# Mutating an antibody Fv against a Paenibacillus DUF7660 family protein

The target is a DUF7660 family protein from an unclassified Paenibacillus.

Target sequence: MGKPNDLIDHIKTKEDFIQFVSLLRDNLAHKPEEWENRALADYFDAIESWMQDMDGFYQNQNKETPADASWQLFASILMAAKYYE

Starting Fv, numbered sequentially along each chain: VH: EVQLVQSGGGLVQPGRSLRLSCTASGFTFSSRAMSWVRQAPGKGLEWVGFIQKKTKSYTTEYAASVKGRFTISRDDSKSIAYLQMNSLKTEDTAVYYCTRLTMFFAYWGQGTLVTVSS VL: DVVMTQSPLSLPVTPGEPASISCRSSQSYVSGDGQDRLDWYLQKPGQSPQLLIYLASNRLSGVPDRFSGSGSGTDFTLKISRVEAEDVGVYYCMQKQRGLILTFGPGTKVDIK

This is the structural model for those sequences.
Amino acid sequence: MGKPNDLIDHIKTKEDFIQFVSLLRDNLAHKPEEWENRALADYFDAIESWMQDMDGFYQNQNKETPADASWQLFASILMAAKYYE
Amino acid sequence: EVQLVQSGGGLVQPGRSLRLSCTASGFTFSSRAMSWVRQAPGKGLEWVGFIQKKTKSYTTEYAASVKGRFTISRDDSKSIAYLQMNSLKTEDTAVYYCTRLTMFFAYWGQGTLVTVSS
Amino acid sequence: DVVMTQSPLSLPVTPGEPASISCRSSQSYVSGDGQDRLDWYLQKPGQSPQLLIYLASNRLSGVPDRFSGSGSGTDFTLKISRVEAEDVGVYYCMQKQRGLILTFGPGTKVDIK
Repeated sequence: MGKPNDLIDHIKTKEDFIQFVSLLRDNLAHKPEEWENRALADYFDAIESWMQDMDGFYQNQNKETPADASWQLFASILMAAKYYE
Repeated sequence: EVQLVQSGGGLVQPGRSLRLSCTASGFTFSSRAMSWVRQAPGKGLEWVGFIQKKTKSYTTEYAASVKGRFTISRDDSKSIAYLQMNSLKTEDTAVYYCTRLTMFFAYWGQGTLVTVSS
Repeated sequence: DVVMTQSPLSLPVTPGEPASISCRSSQSYVSGDGQDRLDWYLQKPGQSPQLLIYLASNRLSGVPDRFSGSGSGTDFTLKISRVEAEDVGVYYCMQKQRGLILTFGPGTKVDIK
């Protein structure tokens, strides 16, 4: 499906990230029912919880957690915060 | 390493009360919801309820079979989750598990047997 | 009120042969990432349940690759390509709902015949 998740694998530049954020904002506006974390406080809480748990996400895929920040990593965190509890 | 160590079970007569404890270690307890699941002897797993973390205002939910009789609480300073069981019935006889479930992991306590019998 | 069913409820298997367990949920629940919130657990005799498969098809680290999950929506399948003696136990599907409510299937007892 042509969801924001499909775009994350292709994010390499700041410009790619800006476009991703725009799609995520539009997704919230038009399909709020897909969001577990609609209030700002819930969204930040989800960012924190995801980042505490994300090593397990990578471990289960036989990958290492990215050592450095990247536009792709930032996008993956913002997408996870939509639904992570 | 994550550990959930349970205590407080035993034999109790119908109509009485019992409190189960679940002591957590190896993670930031205050930032996680905690759940209870039970299993009657020879039967399947049954969700009992959960308690949310502080940033979610400690809200609780319960299975219909226990609502109004059971109360889930927590003490974040001690990293303990509690299951207070009131007005116990013979149908409540089960091994009770505390759990921490995430999208990618499941952590279960060792289980505590509660037997409700005359 | 979600109802989960499993088929079969009892599954005697000859060692080395495949096993297949079906799970059906009365309601679909897909998280915002597009993945079904359906997990598979194994409870070996005398033990606490252990997670095998999360989000319908993802193996937990350390779970042998003979286990695989598939399906979407309301219909899911767990397959064991070659059953080993250590695979004996009861397999539960579980759907996690919004607000952390959990619904378990009735379980499938896998045993060596």

All structures here are computational predictions, and each outcome comes from scoring the predicted interface rather than from measurement.

## Round 1: heavy T102P and light S31T

Heavy T102P in CDR-H3 and light S31T in CDR-L1 together rank better than the starting design. The proline, like the threonine before it, only grazes target D53 and Y84. Light S31 has no consistent partner, whereas T31, with its extra methyl group, rests against target Y83, and nearby light D33 gains a hydrogen bond to the same tyrosine.

The visible gains are on the light chain, but proline may also stiffen CDR-H3, so we cannot divide the credit. Both mutations go forward, and this design becomes the parent.

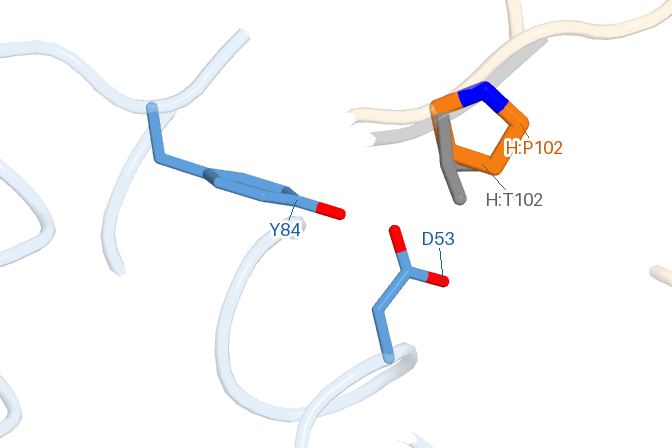
Heavy T102P, with the old side chain in gray, the new one in orange, and target D53 and Y84 in blue. Here and below, any dashes link polar atoms that lie close in one sampled model; the text goes by what most predictions agree on, which may be fewer bonds.

## Round 2: heavy F104E

With heavy F104E, in CDR-H3, the design ranks far worse. The phenylalanine sits among target W50, F57 and Y84, while its backbone hydrogen-bonds to target N60. Glutamate keeps only the F57 contact, and a carboxylate is probably costly to bury among these aromatic rings.

The damage spreads along the heavy chain: S31 loses its hydrogen bond to target Q52, R100 its salt bridge to target D53, and M103 its contact with target Y83. The parent keeps phenylalanine.

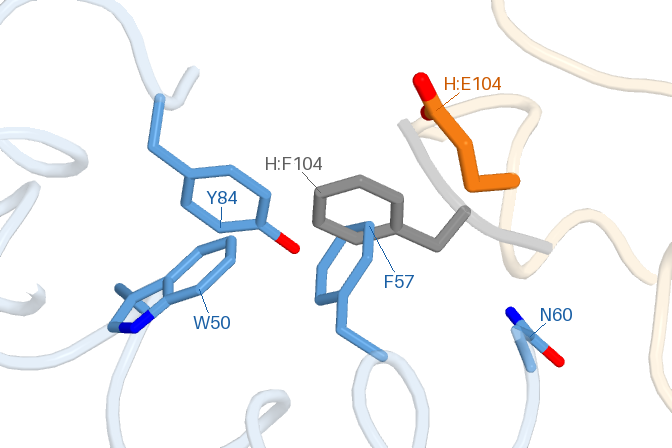
Heavy F104E beside target W50, F57, N60 and Y84.

## Round 3: heavy F105R

Heavy F105R, one position along, ranks better than the parent. This phenylalanine simply lies against target G56, which has no side chain to offer it. Arginine hydrogen-bonds to target Q59 and N60, and heavy F104 picks up the G56 contact. A long hydrogen-bond donor seems to suit these amides better than a ring does. The arginine is carried forward.

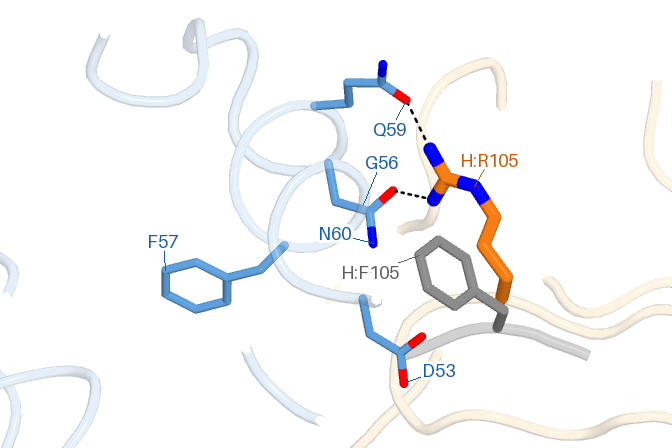
Heavy F105R with target D53, G56, F57, Q59 and N60.

## Round 4: heavy F104R and light L100W

Combining heavy F104R with light L100W in CDR-L3 gives a design that ranks far worse. Heavy R104 still touches target F57 and holds the backbone bond to N60, but lets go of W50 and G56. Light W100 lies against target E85 just as the leucine does. Elsewhere, light S61 loses its backbone bond to target N60.

I suspect the arginine, since it again puts charge in the aromatic cluster, though the bulky tryptophan may contribute. Neither mutation is kept.

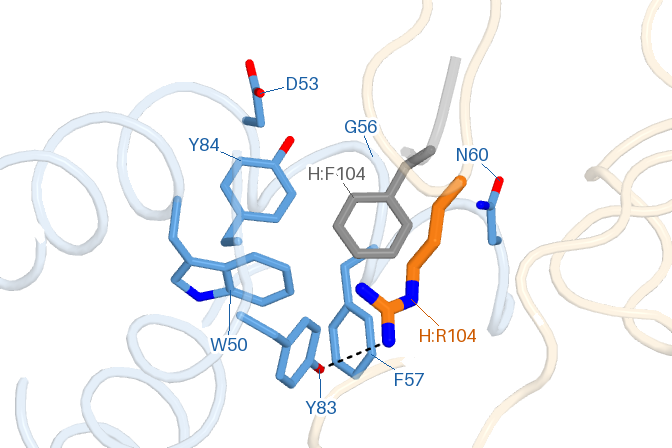
Heavy F104R among target residues including W50, G56, F57 and N60.

## Round 5: heavy F104Y

Heavy F104Y ranks better and becomes part of the parent. Tyrosine preserves the packing against target W50, G56 and F57, along with the backbone bond to N60. It adds a hydrogen bond to W50 and further packing against target D53 and Y84. The likely lesson is that this site accepts a neutral polar tip on an aromatic ring much more readily than a charged chain in place of one.

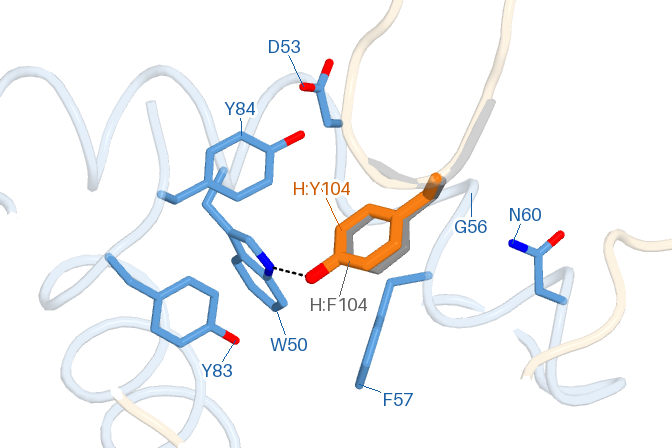
Heavy F104Y with target W50, D53, G56, F57, N60, Y83 and Y84.

## Round 6: heavy M103Y and light S61Y

The design ranks worse with heavy M103Y in CDR-H3 and light S61Y in CDR-L2. Locally little changes. Heavy Y103 meets target Y83 and Y84 as methionine does, and light Y61 keeps serine's contact with target Q59 and backbone bond to N60 while also leaning on N60.

The losses lie elsewhere. Heavy Y104 trades its hydrogen bond to target W50 for one to Y83 and leaves G56, and light R98 loses its salt bridge to target E36. The added bulk may shift the fit, but either tyrosine could be responsible. Both are dropped.

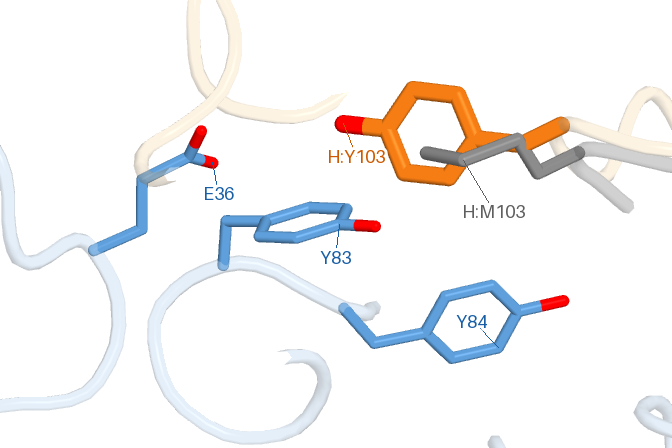
Heavy M103Y near target E36, Y83 and Y84.

## Round 7: light D33Y and light Y54R

Light D33Y in CDR-L1, paired with the framework mutation light Y54R, ranks worse. Light Y33 covers target P4, M79 and Y83 as aspartate does, but lacks its hydrogen bond to Y83. Light Y54 both packs against and hydrogen-bonds to target N60, whereas arginine finds no stable partner. Light T31, G32 and R98 also lose contacts with target Y83, K82 and E36, respectively.

Releasing N60 and crowding CDR-L1 are both plausible costs, and this pair cannot separate them. The parent stands.

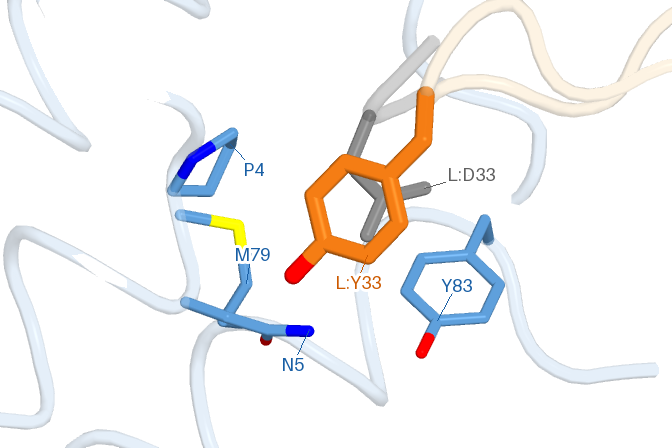
Light D33Y alongside target P4, N5, M79 and Y83.

## Round 8: light D33E

Light D33E leaves the ranking about the same. Glutamate stays against target M79 and Y83 and reaches K82 to form a salt bridge, while light G32 gains a backbone bond to target E36. In exchange, the P4 contact and Y83 hydrogen bond disappear, and the carboxylate comes close to target E34, a like charge. Gains and losses appear to cancel, and aspartate stays.

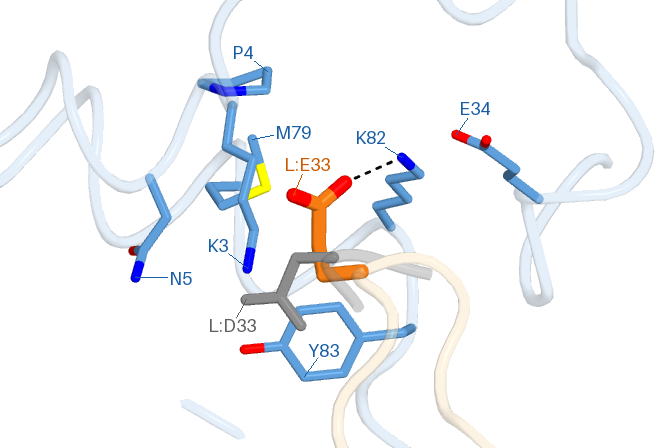
Light D33E with target residues including P4, E34, M79, K82 and Y83.

## Round 9: light S61E

Light S61E ranks roughly level with the parent and is not adopted. Both serine and glutamate touch target Q59 and hydrogen-bond to N60 through the backbone. That bond needs no particular side chain, which probably explains why the added charge matters so little.

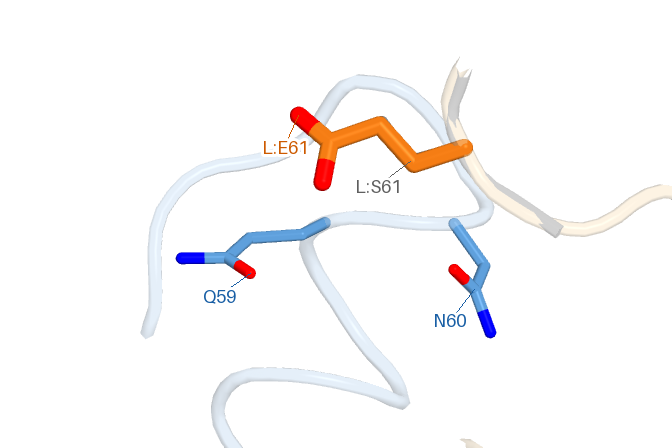
Light S61E next to target Q59 and N60.

## Round 10: heavy K53S and heavy Y104E

Together, heavy K53S in CDR-H2 and heavy Y104E rank far worse. The lysine forms a salt bridge with target D45 and a hydrogen bond to S49, while the short serine scarcely reaches D45. Heavy E104 retains target F57 and the backbone bond to N60 but gives up W50, D53, G56 and Y84.

The salt bridge from heavy K56 to target D42 also breaks, and rearranged CDR-H1 contacts around target S49 and Q52 evidently do not compensate. Given round 2, the glutamate could account for much of this, leaving the serine's own cost unknown. Both are discarded.

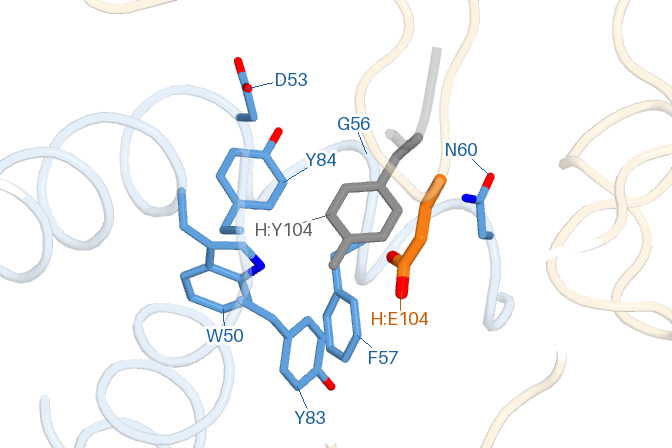
Heavy Y104E among target residues including W50, D53, F57, N60 and Y84.

## Round 11: light S61L

The ranking is essentially unchanged by light S61L. Leucine reproduces serine's contact with target Q59 and its backbone bond to N60. With hydrophobic and acidic replacements behaving alike, this position seems to contribute mainly through its backbone. Serine remains in the parent.

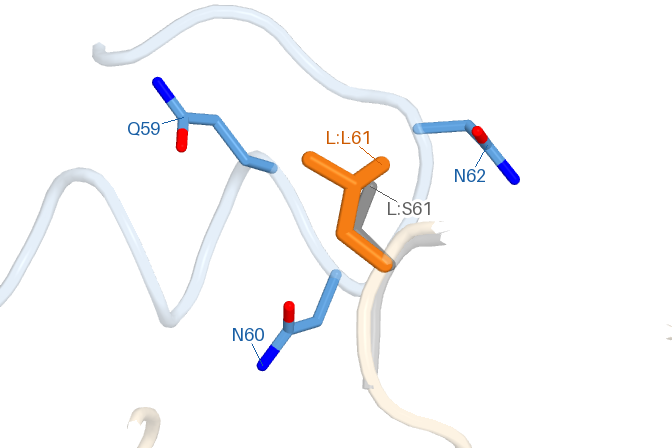
Light S61L beside target Q59, N60 and N62.

## Round 12: light D33L

Light D33L ranks about even with the parent. Leucine cannot hydrogen-bond to target Y83 through its side chain, but it keeps the packing on P4, M79 and Y83 and extends it to K82. Light G32 and G99 gain backbone bonds to target E36 and E85, respectively. The charge at light 33 therefore looks dispensable, though removing it brings no advantage, and the mutation is left out.

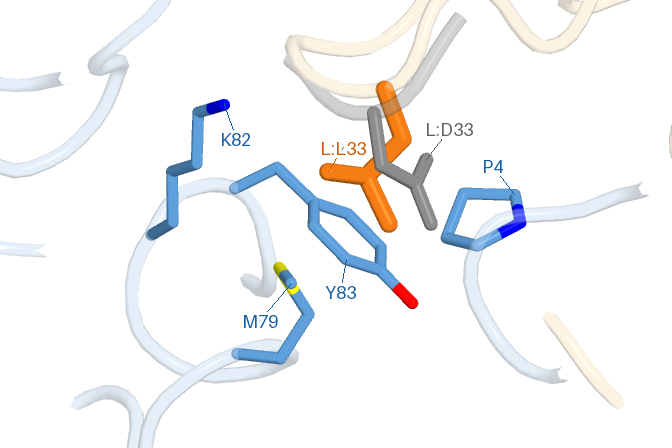
Light D33L with target P4, M79, K82 and Y83.

## Round 13: heavy M103S

Heavy M103S ranks worse. Methionine spans target Y83 and Y84, whereas serine touches only Y84. With no other contact changing, the simplest reading is that these rings need a longer, nonpolar side chain to cover them. Methionine is retained.

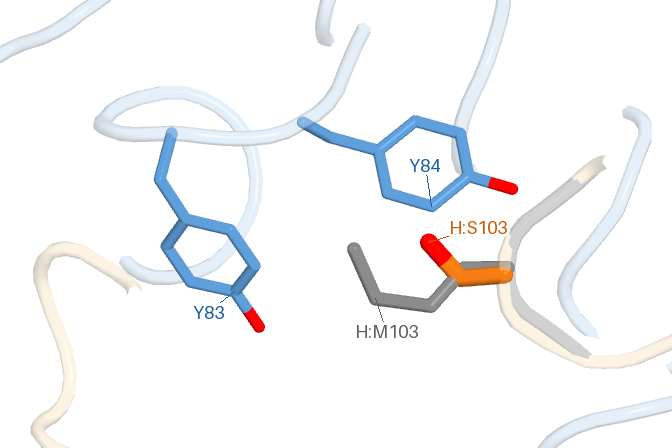
Heavy M103S next to target Y83 and Y84.

## Round 14: heavy Y104F and heavy R105P

The design carrying heavy Y104F and heavy R105P ranks far worse. Of the tyrosine's broad set of contacts, phenylalanine keeps only target F57. Proline loses arginine's hydrogen bonds to target Q59 and N60 and makes no lasting contact of its own. Heavy R32, R100 and M103 also lose interactions with target Q52, D53 and Y83, respectively.

Phenylalanine sits much more snugly in the round 3 design, which differs from this one only by having arginine at heavy 105. That points to the proline, perhaps through distortion of CDR-H3. Neither change goes forward.

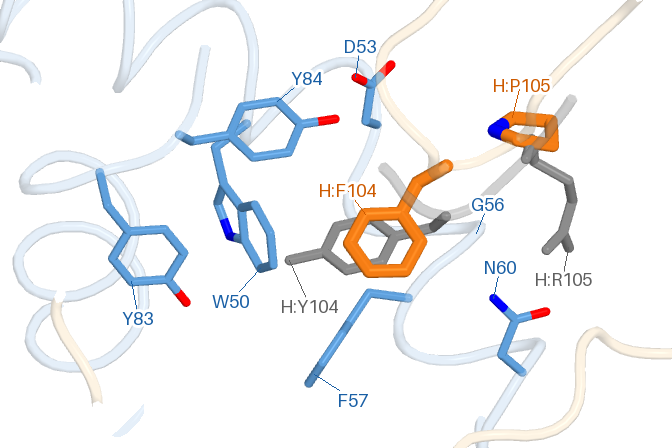
Heavy Y104F and R105P with target residues including W50, D53, G56, F57 and N60.

## Round 15: heavy P102D and heavy R105F

Heavy P102D with heavy R105F ranks far worse than the parent. Where proline only brushes target D53 and Y84, aspartate sets a negative charge close to D53. Phenylalanine returns to target G56 and forfeits the hydrogen bonds to Q59 and N60. Heavy Y104 comes off G56, and heavy R32 loses its bond to target Q52.

Undoing round 3 probably explains part of the drop, and charge repulsion may add to it. The parent is unchanged.

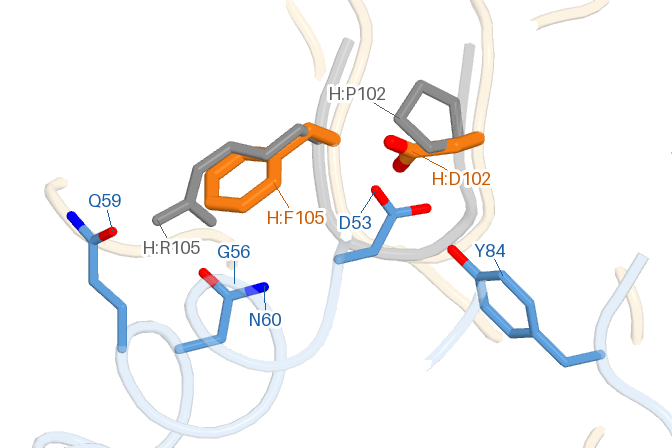
Heavy R105F and P102D with target D53, G56, Q59, N60 and Y84.

## The final design

The best design overall is the one from round 5, carrying heavy T102P, F104Y and F105R and light S31T. It ranks far better than the start, and its interface is predicted with confidence.

Final Fv: VH: EVQLVQSGGGLVQPGRSLRLSCTASGFTFSSRAMSWVRQAPGKGLEWVGFIQKKTKSYTTEYAASVKGRFTISRDDSKSIAYLQMNSLKTEDTAVYYCTRLPMYRAYWGQGTLVTVSS VL: DVVMTQSPLSLPVTPGEPASISCRSSQSYVTGDGQDRLDWYLQKPGQSPQLLIYLASNRLSGVPDRFSGSGSGTDFTLKISRVEAEDVGVYYCMQKQRGLILTFGPGTKVDIK

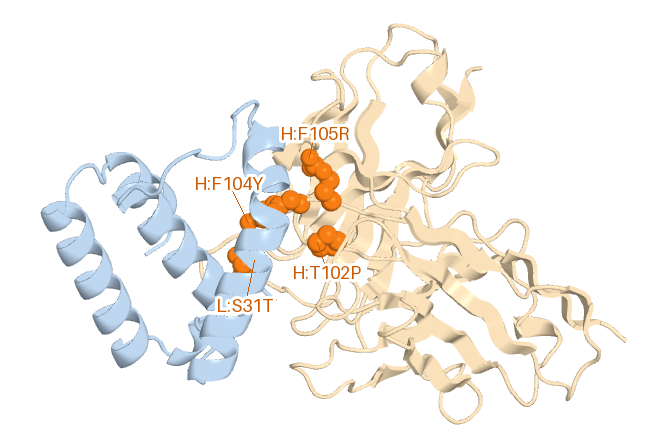
The whole final complex, with the target in pale blue, the binder in pale orange and the side chains that differ from the start as orange spheres.

## What this target wants from a binder

The predictions favor an interface built around CDR-H3. Heavy 104 needs an aromatic ring against target W50, F57 and Y84, with tyrosine the best of those tried. Heavy 105 does best as arginine, hydrogen-bonding to target Q59 and N60, and heavy 103 as methionine, lying across Y83 and Y84.

Around that core, basic residues meet an acidic surface. Heavy R32 and R100 pair with target D53, heavy K53 and K56 with target D45 and D42, light R37 with target E36 and E85, and light R98 with E36. These look worth preserving, as does light Y54 on target N60, though none is tested alone. Heavy P102 and light T31 are favored as a pair. Light 33 and 61 are more permissive, each accepting glutamate or leucine without gain.

The predictions argue against charge at heavy 104, especially glutamate, as well as serine at heavy 103 and proline at heavy 105. On the weaker evidence of paired mutations, they also discourage an acid at heavy 102, beside target D53, and bulky rings at heavy 103 or light 33, 61 and 100.